# Tuning a minibinder against an archaeal DUF4443 protein

The binder covers a surface built from helices, strands and loops of an archaeal DUF4443 domain-containing protein, where hydrophobic side chains lie among charged ones and exposed backbone groups.

Target sequence: MEAIRQLLEVREVKGPAPAFTSVQLLYAVILIGSSAVMGRKRLKDLLGIGEGSVRTMVSRLVSNGLASSSREGLRLTEKGMELYSYLNKTISELKRVVFEMPWDAKHNFGLVVRGMAGRVSTGVEERDEAVRNGASAAMVLTYTESGLEMPRVSNLSLERPEFAGRIISLFNPSVGDVVIIAGADDEMRSRYAALAAAVKLAVGKA

Starting minibinder sequence: MTEKELEKELEKEFKKFKKFLKKEKKKFKNSKKFDLLEGAKSPKEALIFYFIVPLPKEFKPFNPFFKKFLEILDELKKLK

Backbone model:
Amino acid sequence: MEAIRQLLEVREVKGPAPAFTSVQLLYAVILIGSSAVMGRKRLKDLLGIGEGSVRTMVSRLVSNGLASSSREGLRLTEKGMELYSYLNKTISELKRVVFEMPWDAKHNFGLVVRGMAGRVSTGVEERDEAVRNGASAAMVLTYTESGLEMPRVSNLSLERPEFAGRIISLFNPSVGDVVIIAGADDEMRSRYAALAAAVKLAVGKA
Amino acid sequence: MTEKELEKELEKEFKKFKKFLKKEKKKFKNSKKFDLLEGAKSPKEALIFYFIVPLPKEFKPFNPFFKKFLEILDELKKLK
């Protein structure tokens, strides 16, 4: 957690507007760490950013000792793997949600934020972060001993058991976890919206 | 208040909410978000929509209803 904050806070060392966001940088670390090796073209496509932005991002990862580049592609260094392990311990991989959500969006992606249920009040703050990052709707759920809940509003495991069961089966949360699902009409917006909300919850405030 | 009294208060507030929706319907013609609220069958369903779909500023007059629903639901939870 503290390592993530330090990385995010070292954002304006070089002057003009950044070629990529902090969320995109953290997502790149997750993507590279989830593969044995990551090609630059594949990374560009997965991130949905321009070729120049990817070059700058890779250069920053390499110069900071987080990644190395070879003919096979990008790999995380030992230092990069430590950051990846920290992120992966807290924030799960993104998963596509193919069953219907209670909103009108073409793409829905979600993830688990581990152990953070106690940080969620109503989920509106996290929902709003998702919207700021491209979502048209988002759902923030806590997994408790009583089941999957929309905090202070509804125990979905009791009141909508088939829907809750699909979410639990897809995400496999443990007691104390948060599930965030974000919908958007663009796949990349759905992904970044869910991830941005997760980062806000996991890292705390700005 | 007892569980029974809180449930009656919640039902009363939901009826006020439904009446307010009818009153405001013309103002929100062609609003999908208004249609979601109008279709809510319970205070919980209305709150679910409120928390998953951001409501624009013109929906601010609905905020007292959502606040009251949440307060009553919080009190009902304490009794269990």

The binder's third helix lies against target Trp103, Met150 and Val153, and its fourth helix meets target Arg152. The binder has 80 residues, and every target residue named here is numbered above 100. All structures and binding effects below are inferred by computation, not observed. Each candidate adds one mutation to the working design, the best so far.

## 1. Leu47→Ile

Problem: Binder Leu47, in the third helix, rests against target Val153. What happens when its isomer takes over?

Solution: With Leu47→Ile, predicted binding is much weaker. The Val153 contact survives and nearby binder residues gain packing, but binder Leu70 loses target Arg152. Branching next to the backbone may shift how the helix sits.

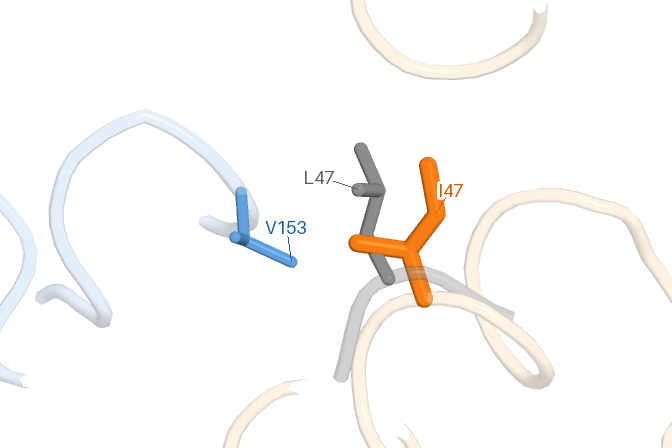
Leu47→Ile beside target Val153, with the old side chain gray, the new one orange and target residues blue. Each close-up shows one of several predicted models, with close polar atoms joined by dashes; the text goes by what most predictions agree on, which may be fewer bonds.

## 2. Ile52→Glu

Problem: Binder Ile52 ends the third helix, touching target Pro102, Trp103, Ala138 and Met139 and sharing a backbone hydrogen bond with Ala138. How does glutamate fare here?

Solution: Ile52→Glu comes out far behind in the prediction. No reliable bound arrangement emerges, so the new contacts are unknown. Burying a charge among these nonpolar groups is plausibly costly.

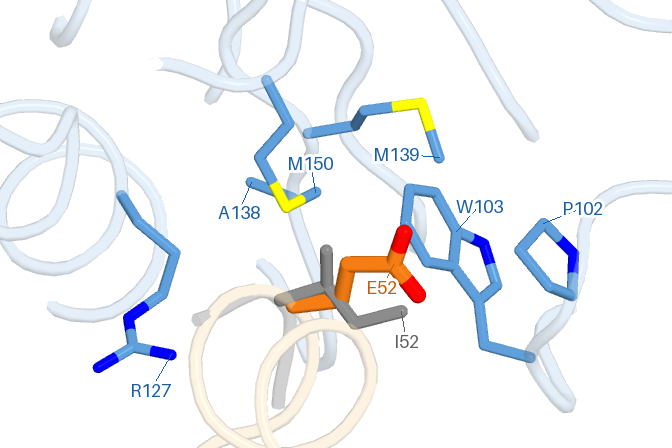
Ile52→Glu with target Pro102, Trp103, Ala138 and Met139.

## 3. Lys44→Arg

Problem: Binder Lys44, in the third helix, lies against target Glu159 and forms a salt bridge with it. What does another positive residue do?

Solution: Lys44→Arg is predicted to weaken binding. Arginine keeps the bridge and adds a hydrogen bond to the target's Val153 backbone, while binder Glu45 meets target Arg160. The packing against Glu159 disappears, however, suggesting that lysine's fit matters alongside its charge.

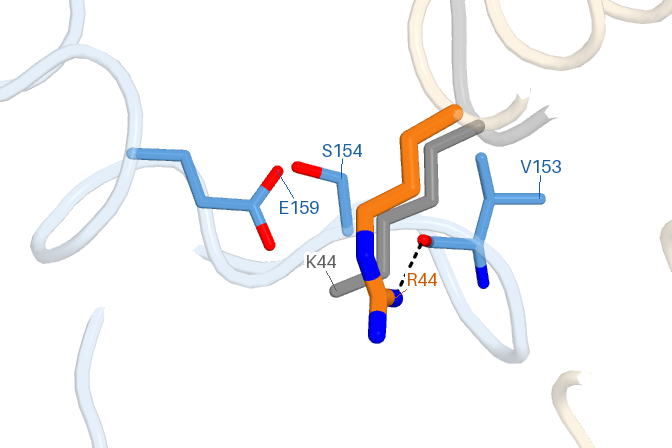
Lys44→Arg with target Val153, Ser154 and Glu159.

## 4. Leu70→Ile

Problem: In the fourth helix, binder Leu70 leans on target Arg152. How does isoleucine compare?

Solution: Leu70→Ile is expected to reduce affinity. Isoleucine only grazes Arg152, probably because more of its bulk sits near the binder's own backbone.

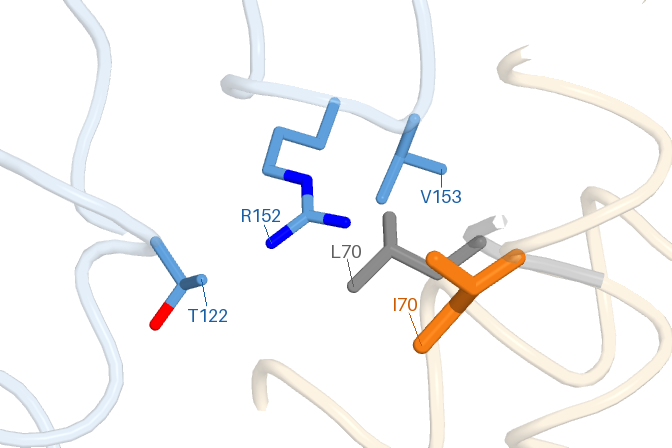
Leu70→Ile with target Thr122, Arg152 and Val153.

## 5. Leu70→Pro

Problem: What follows if proline occupies the same helical position?

Solution: Predicted binding is far weaker with Leu70→Pro. Where leucine gave a defined contact with target Arg152, the complex is now too uncertain to read. Proline lacks the amide hydrogen used in helical hydrogen bonding and may distort the fourth helix.

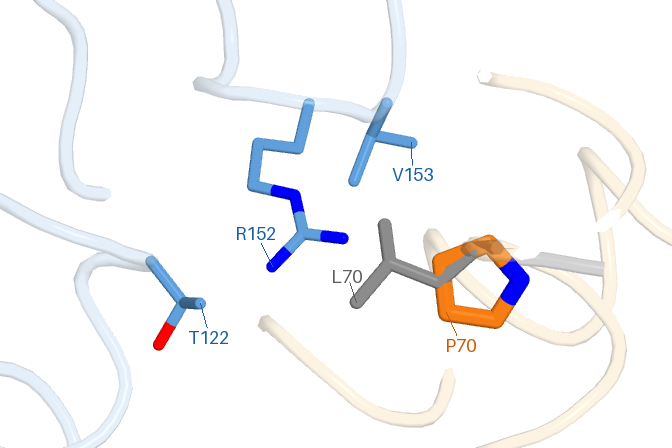
Leu70→Pro with target Thr122, Arg152 and Val153.

## 6. Ile52→Tyr

Problem: Binder Ile52 neighbors the aromatic target residue Trp103. What is the effect of giving it a ring of its own?

Solution: Ile52→Tyr is predicted to weaken binding sharply. The binder has no dependable placement, so contacts cannot settle the cause. Tyrosine may be too large for the space isoleucine occupies between target Trp103 and Met139.

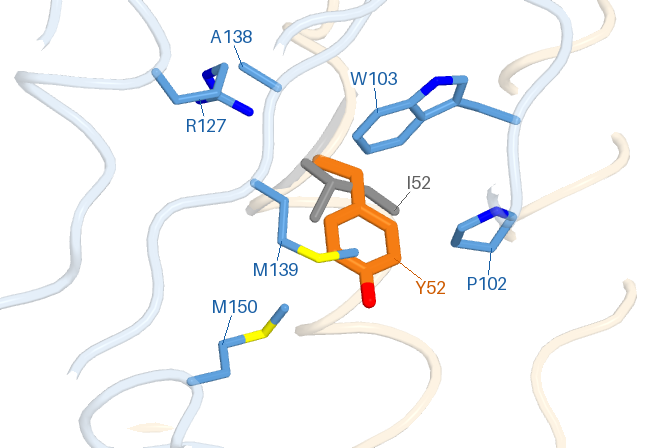
Ile52→Tyr with target Pro102, Trp103, Ala138 and Met139.

## 7. Leu47→Phe

Problem: How does a larger hydrophobic residue perform at binder position 47?

Solution: Leu47→Phe falls far behind in the prediction. Leucine's contact with target Val153 gives way to an unresolved interface. Together with the isoleucine result, this suggests that the site selects for shape as well as hydrophobicity.

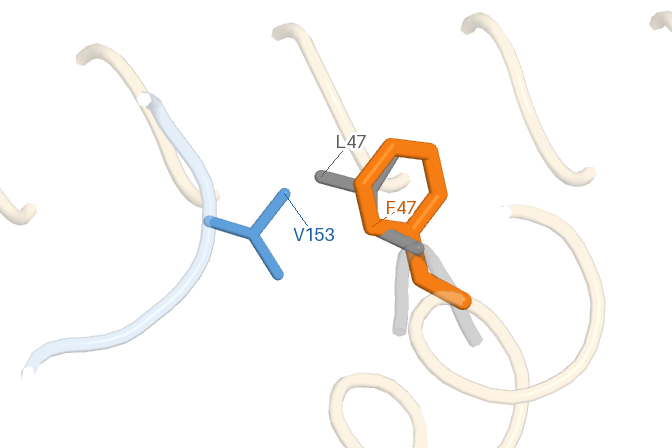
Leu47→Phe beside target Val153.

## 8. Phe51→Asn

Problem: Binder Phe51, in the third helix, spreads across target Thr122, Val124, Met150 and Val153. What happens when a small amide replaces the ring?

Solution: Phe51→Asn is predicted to strengthen binding and enters the working design. Of the ring's packing partners only Met150 remains, but asparagine hydrogen-bonds to the Thr122 backbone. Its own backbone still bonds to target Arg127, and that of binder Val53 now does too. These polar contacts, or relief from crowding, may outweigh the lost packing.

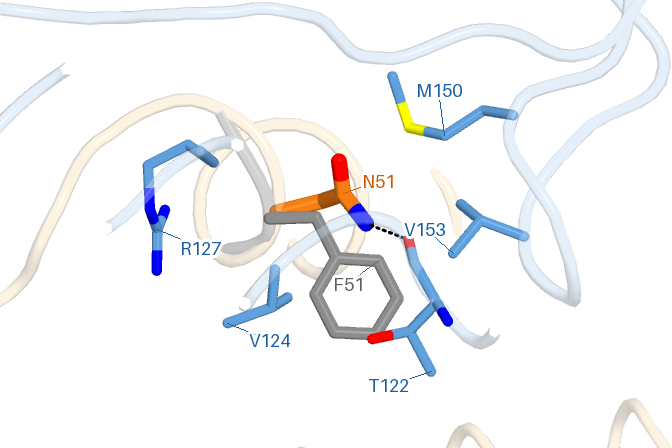
Phe51→Asn with target Thr122, Val124, Arg127, Met150 and Val153.

## 9. Ile52→Gln

Problem: With binder Asn51 in place, how does a neutral amide fare next door?

Solution: Ile52→Gln is expected to reduce affinity. Glutamine retains target Trp103 and the Ala138 backbone bond, but trades Pro102 and Met139 for Met150. Its long polar side chain may shed water without gaining a hydrogen bond in return.

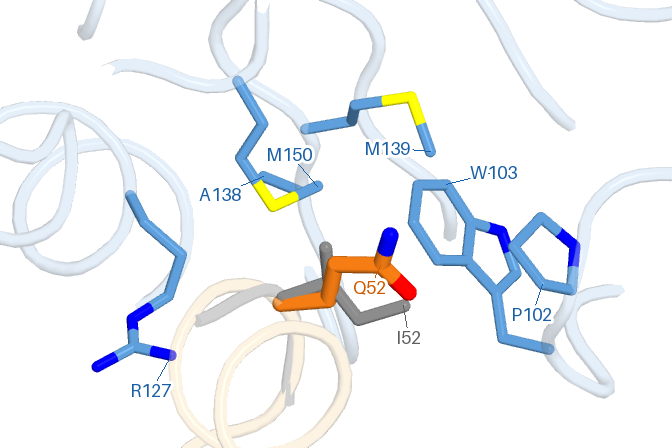
Ile52→Gln with target Pro102, Trp103, Ala138, Met139 and Met150.

## 10. Asn51→Trp

Problem: What does the largest aromatic side chain do at binder position 51?

Solution: Asn51→Trp leaves predicted binding much weaker, with no trustworthy docking arrangement. The indole probably cannot fit where asparagine reaches the target's Thr122 backbone and Met150.

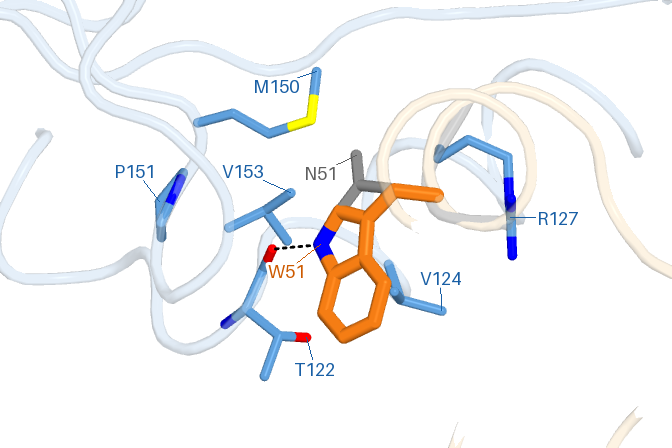
Asn51→Trp with target Thr122, Val124, Arg127 and Met150.

## 11. Glu3→Lys

Problem: Binder Glu3 sits in the first helix and has no lasting target contact. Does reversing its charge matter?

Solution: Glu3→Lys leaves predicted binding essentially unchanged, and Glu3 stays. Lysine finds no steady partner either, as expected for a position away from the interface.

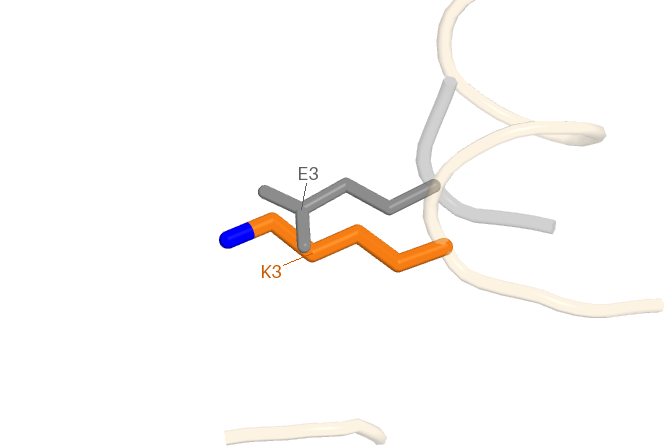
Glu3→Lys, with no target residue near enough to draw.

## 12. Lys44→Asn

Problem: What happens when binder position 44 becomes short and neutral?

Solution: Lys44→Asn comes out behind in the prediction. Asparagine bonds to the target's Val153 backbone but loses both the packing and the salt bridge with Glu159. Gains elsewhere, including a bridge from binder Lys32 to target Asp104, apparently do not compensate.

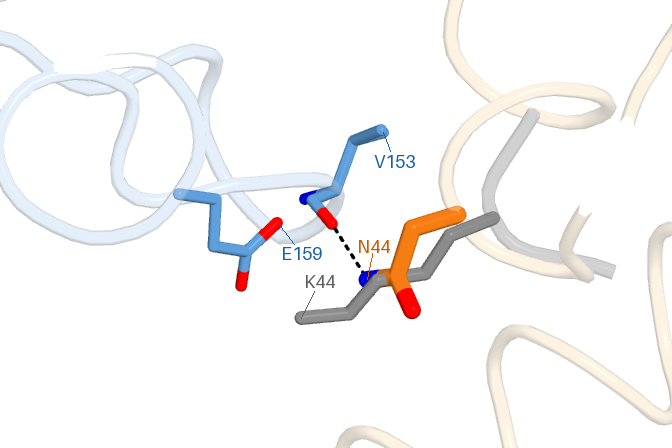
Lys44→Asn with target Val153 and Glu159.

## 13. Pro54→Ser

Problem: Binder Pro54, in the loop after the third helix, touches target Arg127 and Val131. How does the more flexible serine compare?

Solution: Pro54→Ser is about level in the prediction, so proline remains. Serine touches the same residues, suggesting that this contact does not depend on the ring.

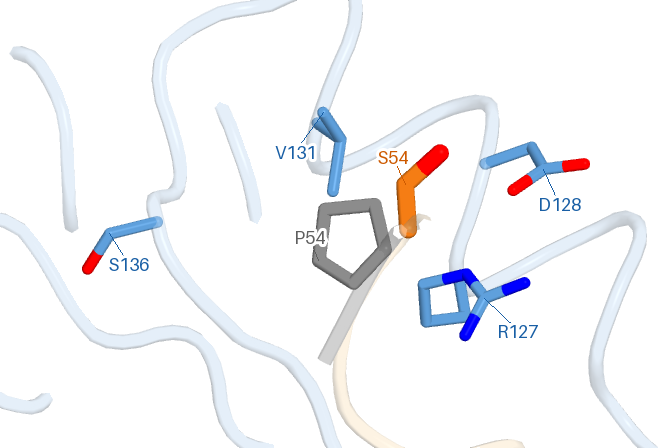
Pro54→Ser with target Arg127, Asp128, Val131 and Ser136.

## 14. Asn51→Tyr

Problem: Tyrosine offers both a ring and a hydrogen-bonding group. What does it do at binder position 51?

Solution: Asn51→Tyr is expected to reduce affinity greatly. The ring lies against target Thr122, Val124 and Val153, the residue's backbone bond to Arg127 persists, and binder Glu45 gains a salt bridge to target Arg160. However, the Met150 contact, the Thr122 hydrogen bond and binder Val53's bond to Arg127 all vanish. A bulky ring may keep this segment from settling closely.

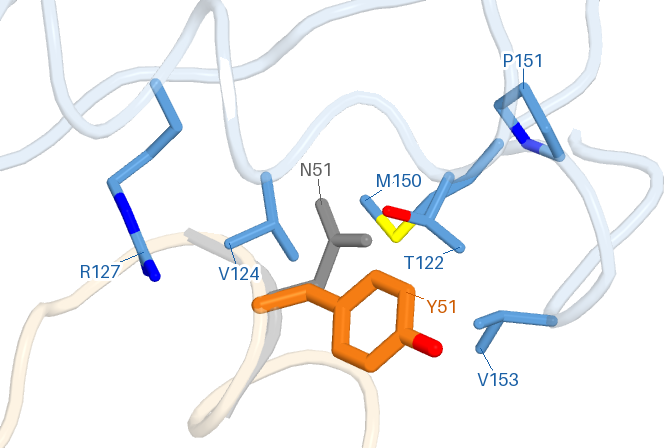
Asn51→Tyr with target Thr122, Val124, Arg127, Met150 and Val153.

## 15. Ile52→Ser

Problem: What results from placing small, polar serine at binder position 52?

Solution: With Ile52→Ser, predicted binding is stronger, and the mutation is carried forward. Serine keeps target Trp103 and the Ala138 backbone bond while releasing Pro102 and Met139, and binder Leu36 now reaches Trp103. Binder Asn51 loses its bond to Thr122, and binder Val53 and Pro54 lose their contacts with Arg127. The contacts alone do not explain the gain, though a smaller residue may let the binder reseat around Trp103.

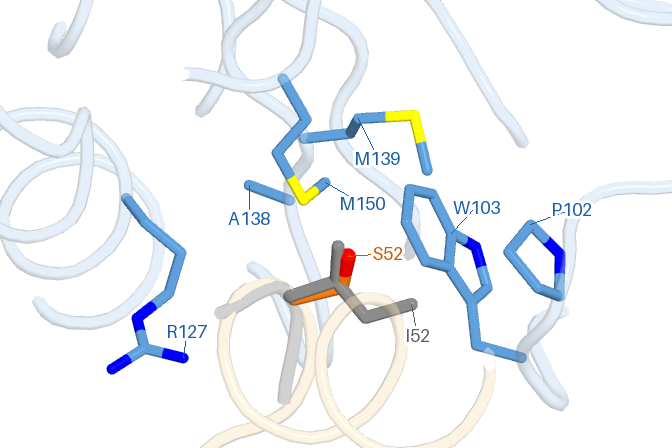
Ile52→Ser with target Pro102, Trp103, Arg127, Ala138 and Met139.

## 16. Leu70→Gln

Problem: In the working design, binder Leu70 now only brushes target Arg152 and Val153. How does glutamine fare?

Solution: Leu70→Gln is expected to enhance affinity and joins the working design. Glutamine lies along Arg152 and hydrogen-bonds to its backbone, while binder Asn51 gains contact with target Val124. An unbranched stem with a polar tip seems to suit this site, supplying a bond that leucine's side chain cannot make.

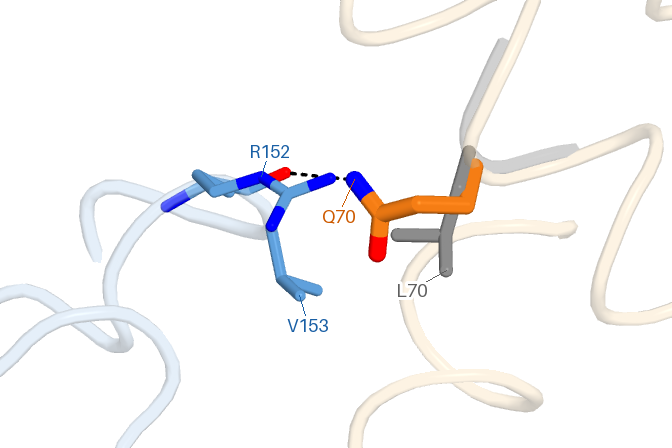
Leu70→Gln with target Arg152 and Val153.

## The resulting design and what the target wants

The best design combines Phe51→Asn, Ile52→Ser and Leu70→Gln. It comes out far ahead of the start in the prediction, with a confidently modelled interface.

Final sequence: MTEKELEKELEKEFKKFKKFLKKEKKKFKNSKKFDLLEGAKSPKEALIFYNSVPLPKEFKPFNPFFKKFQEILDELKKLK

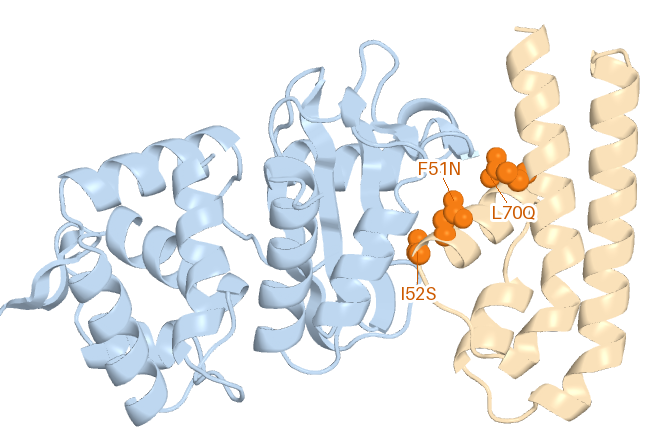
The final complex, with the target pale blue, the binder pale orange and the mutated side chains as orange spheres.

The predictions favor compact residues at the end of the binder's third helix. Asn51 and Ser52 touch target Val124 and Trp103, respectively, while their backbones bond to Arg127 and Ala138. Aromatic rings are disfavored at both positions, as are glutamate and glutamine at 52.

Earlier in that helix, the predictions favor leucine at 47 against target Val153, over isoleucine or phenylalanine, and lysine at 44 against target Glu159, over arginine or asparagine. At binder position 70 they favor glutamine, which reaches the target's Arg152 backbone, and disfavor isoleucine and proline.

In the final model, binder Leu36 and Val53 also cover target Trp103, and binder Ile48 meets Met150. Salt bridges join binder Lys32, Glu45 and Asp74 to target Asp104, Arg160 and Arg152, respectively, although no candidate tests these supporting positions. Overall, the predictions favor close fit and hydrogen bonds with the target's backbone over added hydrophobic bulk.